Scientist: The starting design is a 73-residue minibinder against a flavin reductase like domain-containing protein from Bradyrhizobium.

Target: MRKLASSVVVITACSEGQKNGLTATSMCSLSTDPQSILICVNKDASATEIILQSRCFAVNVLAEHQQEIATLFSRPKLAPEQRFSGACWHELKSGAPILADALASLDCEVATHFLYGTHYVFIGRVLAMQSLEGLGLLYCNGQYRQLKESA

Starting binder: GDEDVVVVISERIAEQLVQPAEDYNNADGEDAEEAFEKFLEKAAALMEGDEDVSEEGAESLFELIERLMESAQ

Co-folded model of the target and the binder:
Amino acid sequence: MRKLASSVVVITACSEGQKNGLTATSMCSLSTDPQSILICVNKDASATEIILQSRCFAVNVLAEHQQEIATLFSRPKLAPEQRFSGACWHELKSGAPILADALASLDCEVATHFLYGTHYVFIGRVLAMQSLEGLGLLYCNGQYRQLKESA
Amino acid sequence: GDEDVVVVISERIAEQLVQPAEDYNNADGEDAEEAFEKFLEKAAALMEGDEDVSEEGAESLFELIERLMESAQ
């Protein structure tokens, strides 16, 4: 009952040329200033070890038409090159992969982290960001969705 | 995947959560459980007492808390 539509993001990281990422959700809009990011990610997720090693991560907020990217980063055991090959990626400050046409991207360094149960919590400080105009990809009740335009 | 969550918080709140997180990291056994409860209590108090916290931010942190409590079961 309390499931609300969530923004879809891809969390990415890179350490010594090894990159990966995972799909996650965000319940709040990403305003620009001042911002810190807390991510809660499964300890066994493909990007988690890379975040631990690099002490950095990026959050890439997907635009409404980027569901295919979300799917690739949510599939278990997909090779990194298969996940990244369908889009253009660059860097801002930390070396974490930044999706070139994401609705927004926040490039972060880890201030601290801990493991509780099956999940790591990382608290990150935003180093750099980019944004574009547009609408975000949403996730609600197990389905990807878009905002409906008014007539 | 669908169990992973991003929460945006103010820098002020994030800075105040660093020490409780470090206290948890440095604790063992029963002390670790107590330190974790203190982390959750501080996070909840900061969100409830801060007028700069949006309704969306508060809901996101509540979801994180529920998530972490479930992962410990």

How does it sit?

Colleague: All structures and binding outcomes here are computed, not measured. The binder's strand, D4 to I9, forms backbone hydrogen bonds with target T25, S36, L38 and C40. Its helices cover target F114 and Y116.

Scientist: How would E56->S change engagement with the target?

Colleague: Predicted engagement is about unchanged, so the start remains the running best. The shorter serine gives up a hydrogen bond to target S29 and only grazes M27 and C28, suggesting that bond is dispensable.

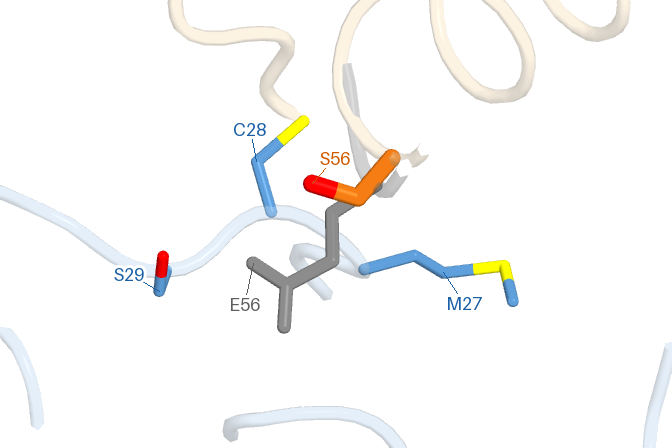
E56->S, with the old side chain gray, the new one orange, and target M27, C28 and S29 blue. The close-ups each come from a single predicted structure, whose polar contacts are dashed; the text counts only contacts that most of the models share.

Scientist: How does V5->A alter recognition?

Colleague: Modelled recognition is much the same, and ties are not carried forward. Alanine meets target M27 and keeps the backbone bond to C40, which needs no particular side chain.

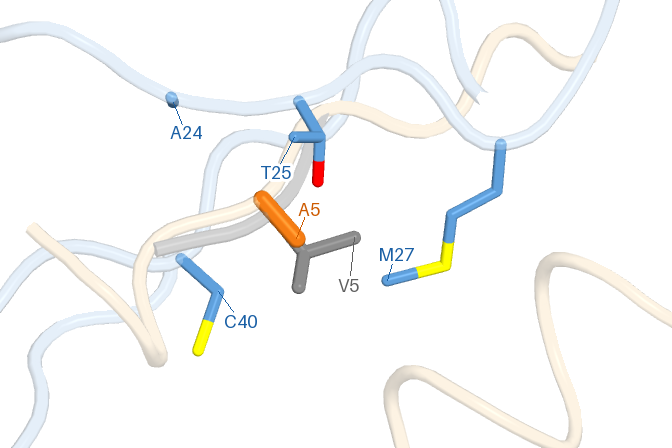
V5->A with target T25, M27 and C40.

Scientist: What do V18->Y and E63->L do to affinity?

Colleague: They leave predicted affinity about level. The larger residue 18 trades target T112 for A111 and I123, while residue 63 largely withdraws from target M27.

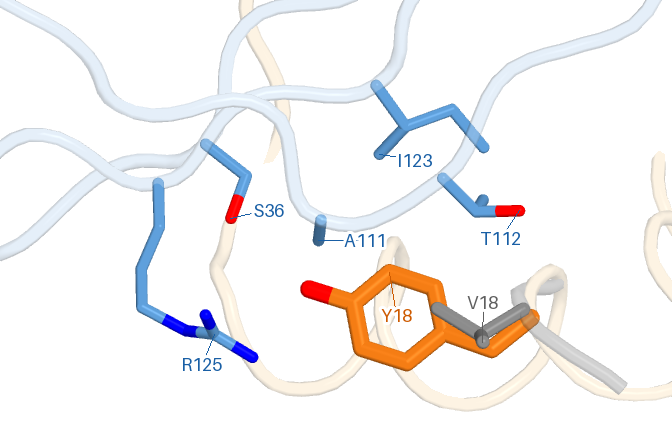
V18->Y with target A111, T112 and I123.

Scientist: How does the G57->E candidate fare against the running best?

Colleague: Far better in the prediction, and it becomes the running best. Neither residue has a steady target contact, so direct contacts don't explain it. Glutamate may stabilise the third helix better than flexible glycine. Elsewhere, binder M69 and S71 gain contacts with target Y116 and T118, while binder E11 loses its salt bridge to target R125.

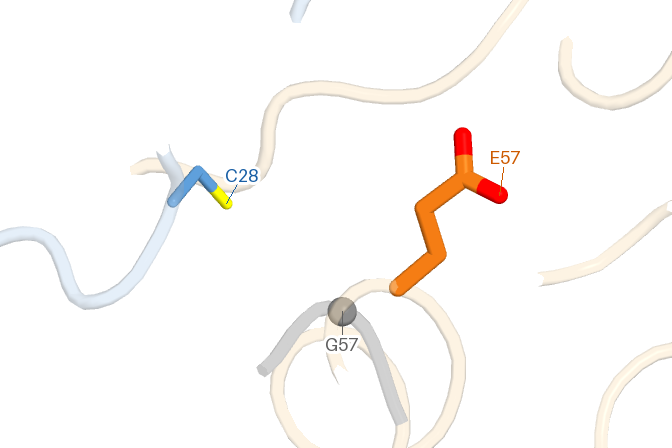
G57->E with target C28.

Scientist: True or false: V7->W would outperform the running best.

Colleague: False, it is predicted to underperform. Tryptophan reaches target M27 but loses valine's backbone pairing with L38, so its bulk may disturb the strand.

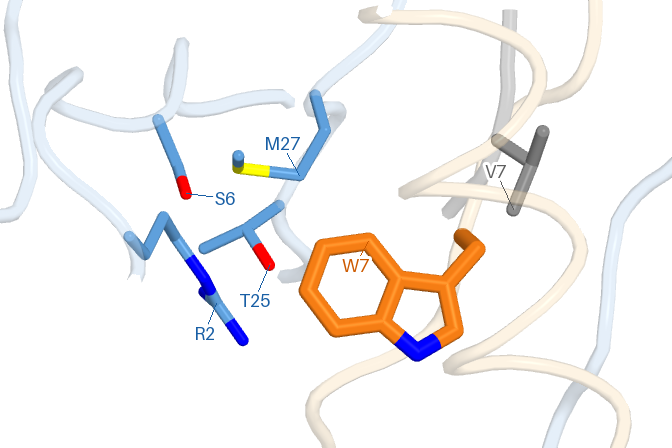
V7->W, old binder overlaid on the new pose, with target T25 and M27.

Scientist: Is binding better after D4->N and V8->F?

Colleague: Predicted binding is better, and both edits join the running best. Binder V8 touches target I37, whereas F8 also reaches S26, C28, L30, P34 and V59, plausibly filling a largely hydrophobic pocket. Binder N4 adds contact with target A24 and hydrogen bonds to the backbone of T23 and T25. Neither edit can be credited alone.

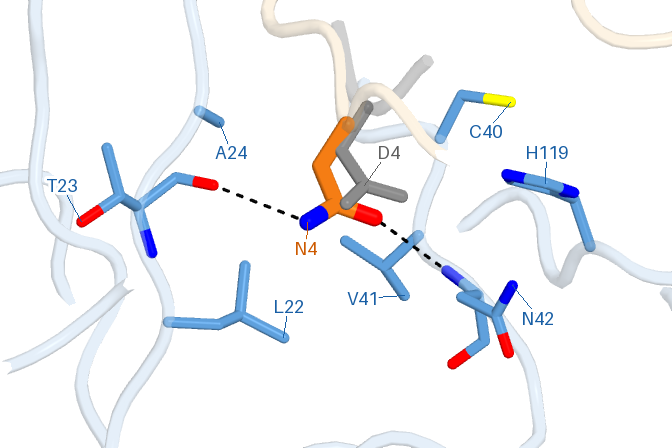
D4->N with target L22, T23, A24, V41 and N42.

Scientist: How would F36->L change engagement?

Colleague: It greatly weakens modelled engagement. Phenylalanine spans target F114 and Y116, but leucine reaches only Y116. This aromatic patch seems to need the ring's breadth.

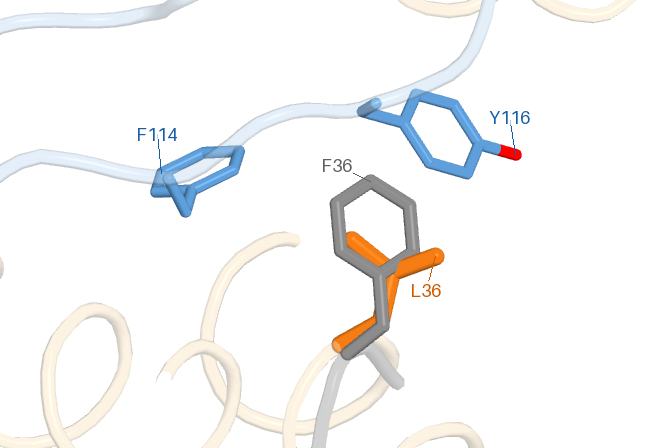
F36->L with target F114 and Y116.

Scientist: How does D2->N alter recognition?

Colleague: Predicted recognition hardly changes. This loop aspartate has no lasting contact, and asparagine merely brushes target N42, T118 and H119.

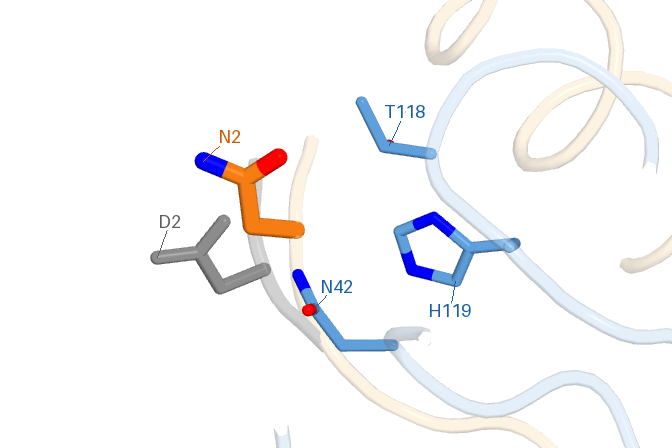
D2->N with target N42, T118 and H119.

Scientist: What do G1->A and V6->N do to affinity?

Colleague: They reduce predicted affinity. Residue 6 keeps its backbone pairing with target T25 but loses V9, I11, I39 and V59, a hydrophobic cluster that probably suits a polar amide poorly. Residue 1 loses a faint contact with target H119 and may also contribute.

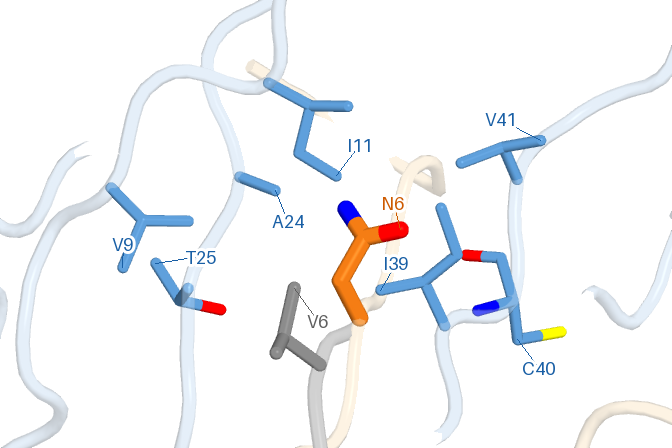
V6->N with target V9, I11, T25 and I39.

Scientist: How does the candidate with F8->D and A14->I fare?

Colleague: Far worse, as modelled. Aspartate hydrogen-bonds to target S31 but loses the ring's contacts with S26, C28, P34 and V59. Binder I14 rests against target S36 and I37, where alanine hardly reached the surface. Charge in a greasy pocket is a likely cost, though the edits aren't separated.

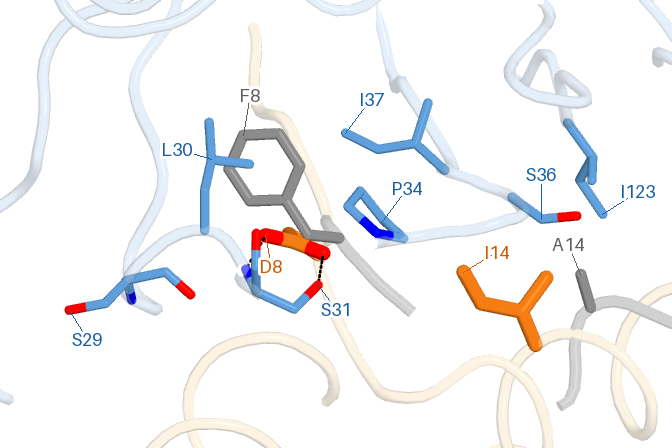
F8->D and A14->I with target L30, S31, S36 and I37.

Scientist: True or false: L64->M would outperform the running best.

Colleague: False, they are expected to roughly tie. Both hydrophobic side chains lie against target L38 and C40. Methionine adds target V121, while binder S71 loses its backbone pairing with target T118.

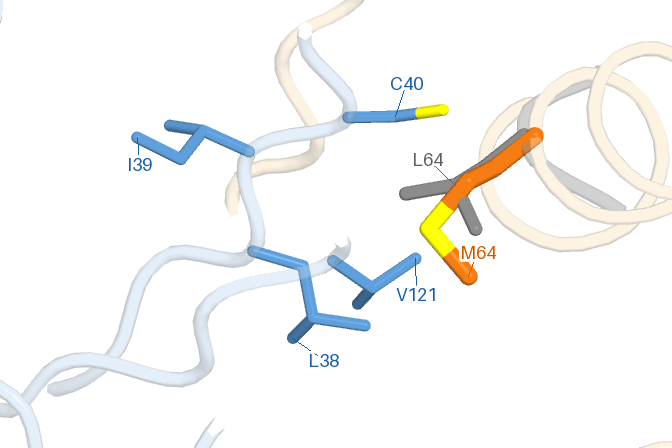
L64->M with target L38, C40 and V121.

Scientist: Is binding better after D2->L and E63->K?

Colleague: No, it is predicted to stay about the same. Residue 63 still meets target M27. Unlike aspartate, binder L2 settles against target T23, T25, Y139 and Y144, so added contact need not bring a gain.

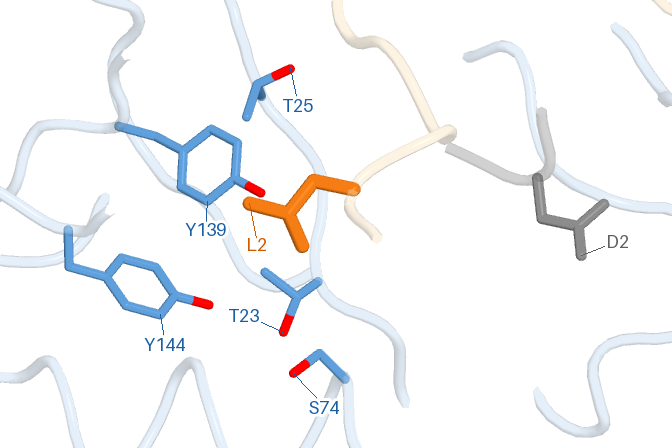
D2->L, old binder overlaid on the new pose, with target T23, T25, Y139 and Y144.

Scientist: How would I9->V with E11->Q change engagement?

Colleague: Computed engagement stays similar. The smaller residue 9 loses target L38 and its backbone bond to Q35, but still pairs with S36. Residue 11 holds target Q35 with or without a charge.

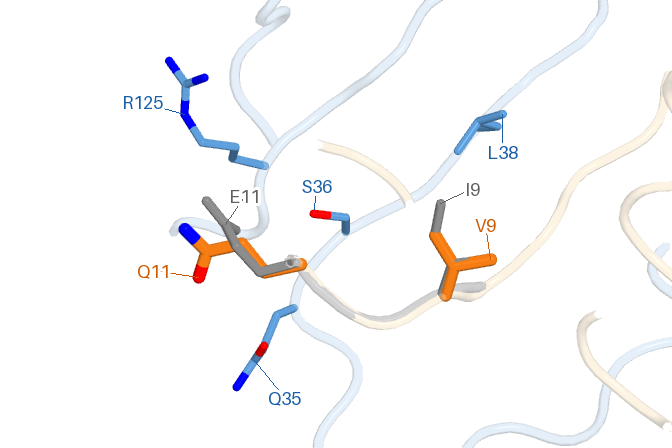
I9->V and E11->Q with target Q35, S36 and L38.

Scientist: How do Y24->M and E63->V alter recognition?

Colleague: Very little, by prediction. Methionine loses tyrosine's hydrogen bond to target L115 but still covers F114 and Y116, which may matter more. Valine only skims target M27.

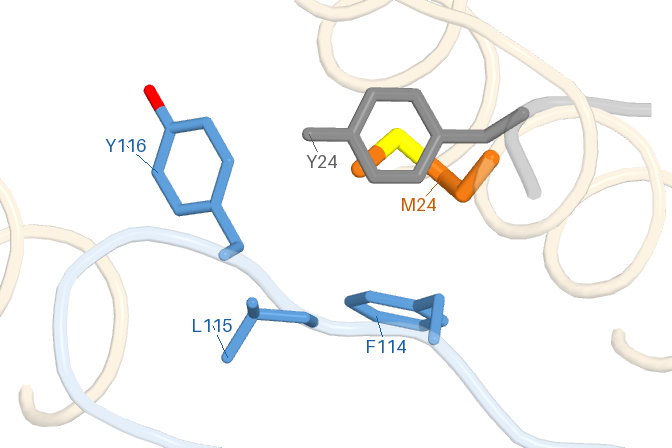
Y24->M with target F114, L115 and Y116.

Scientist: What does L68->I do to affinity?

Colleague: It raises predicted affinity and joins the running best. Leucine touches target F114, Y116 and V121, whereas isoleucine lies against H119 and bonds to it through the backbone. Binder V7, I9 and L17 gain target L38, I37 and I123 respectively, though other strand contacts go. The different branching may reseat the binder.

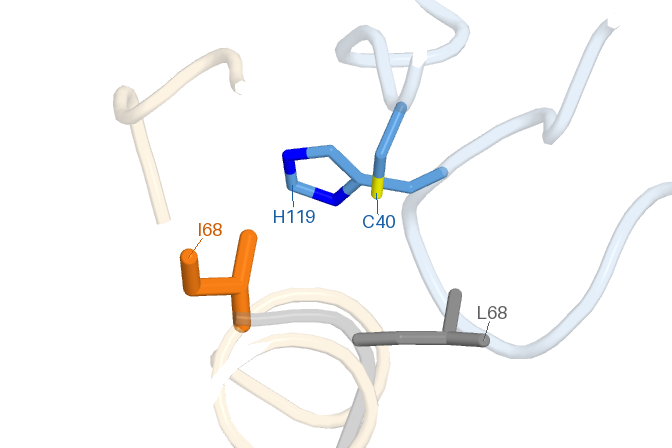
L68->I, old binder overlaid on the new pose, with target C40 and H119.

Scientist: How does the D52->Y candidate fare?

Colleague: It is predicted to fare worse. Neither loop residue holds the target, so the cause is unclear, although those new contacts of binder V7, I9 and L17 disappear.

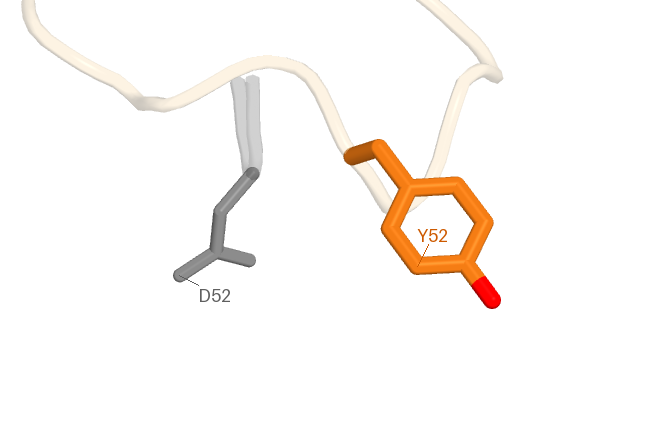
D52->Y, old binder overlaid on the new pose, with no target residue near enough to draw.

Scientist: True or false: F39->W would outperform the running best.

Colleague: False, its modelled binding is weaker. Phenylalanine touches target F114 and I123, while tryptophan keeps only F114. The larger ring may not fit between them.

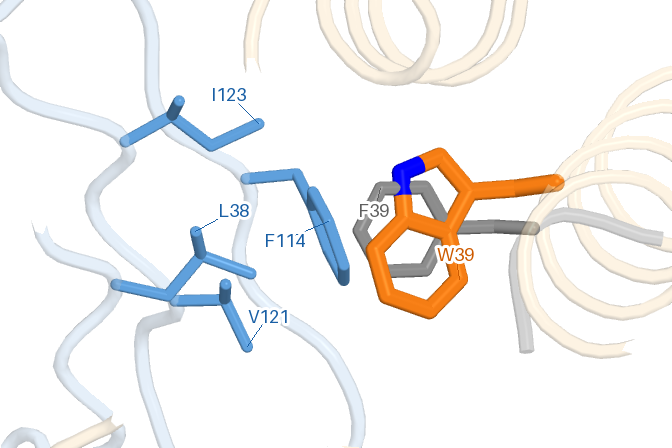
F39->W with target F114 and I123.

Scientist: Is binding better after G1->S?

Colleague: No, predicted binding is worse. Glycine's backbone bond to target N42 gives way to glancing contacts with T118 and H119. Glycine's flexibility may help the chain's tip settle.

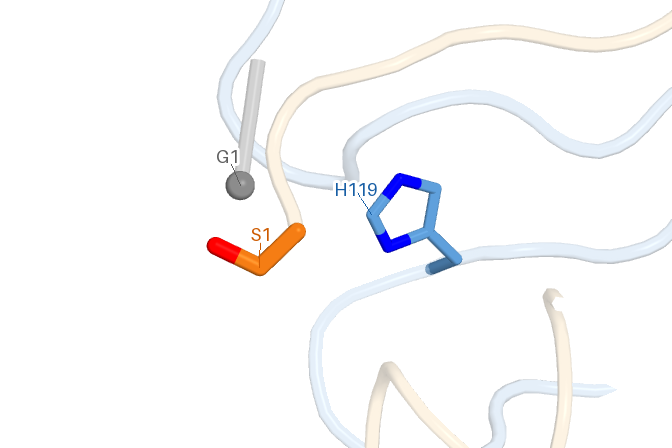
G1->S with target H119.

Scientist: How would F8->L with E57->D change engagement?

Colleague: Predicted engagement weakens greatly, and the pose shifts. Leucine keeps target I37 but loses S26, L30 and V59. Residue 57 still makes no steady contact, though aspartate favors helices less than glutamate. An underfilled pocket, a less stable helix or both could be responsible.

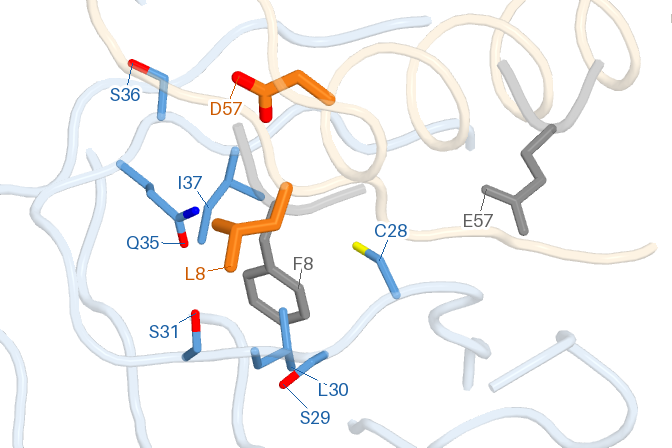
F8->L and E57->D with target C28, L30 and I37.

Scientist: Which design is best overall?

Colleague: The one carrying D4->N, V8->F, G57->E and L68->I. It is predicted to bind far better than the start, with a confidently modelled interface.

Its sequence: GDENVVVFISERIAEQLVQPAEDYNNADGEDAEEAFEKFLEKAAALMEGDEDVSEEEAESLFELIERIMESAQ

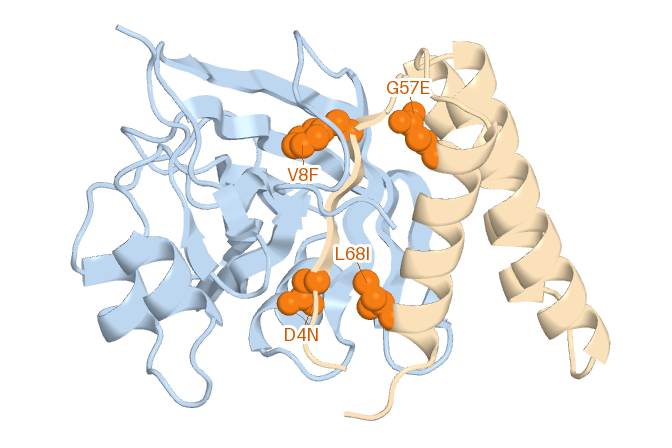
The final complex, with the target pale blue, the binder pale orange and side chains that differ from the start as orange spheres.

Scientist: What does this target want from a binder?

Colleague: The predictions favor a strand that pairs with the target's backbone and presents hydrophobic side chains: binder V6 toward target V9, I11 and I39, and F8 toward target L30, I37 and V59. The evidence for both, and for neutral N4, comes from paired edits. They also favor phenylalanine at binder 36 and 39 against target F114, isoleucine at 68 beside target H119, and helix-friendly glutamate at 57, despite its lack of steady contact.

Binder positions 2, 5, 9, 11, 18, 24, 56, 63 and 64 tolerate the edits tried, without clear gain. The predictions argue against a polar residue at 6, a charged or smaller one at 8, leucine at 36, tryptophan at 7 or 39, tyrosine at 52, and replacing the binder's G1.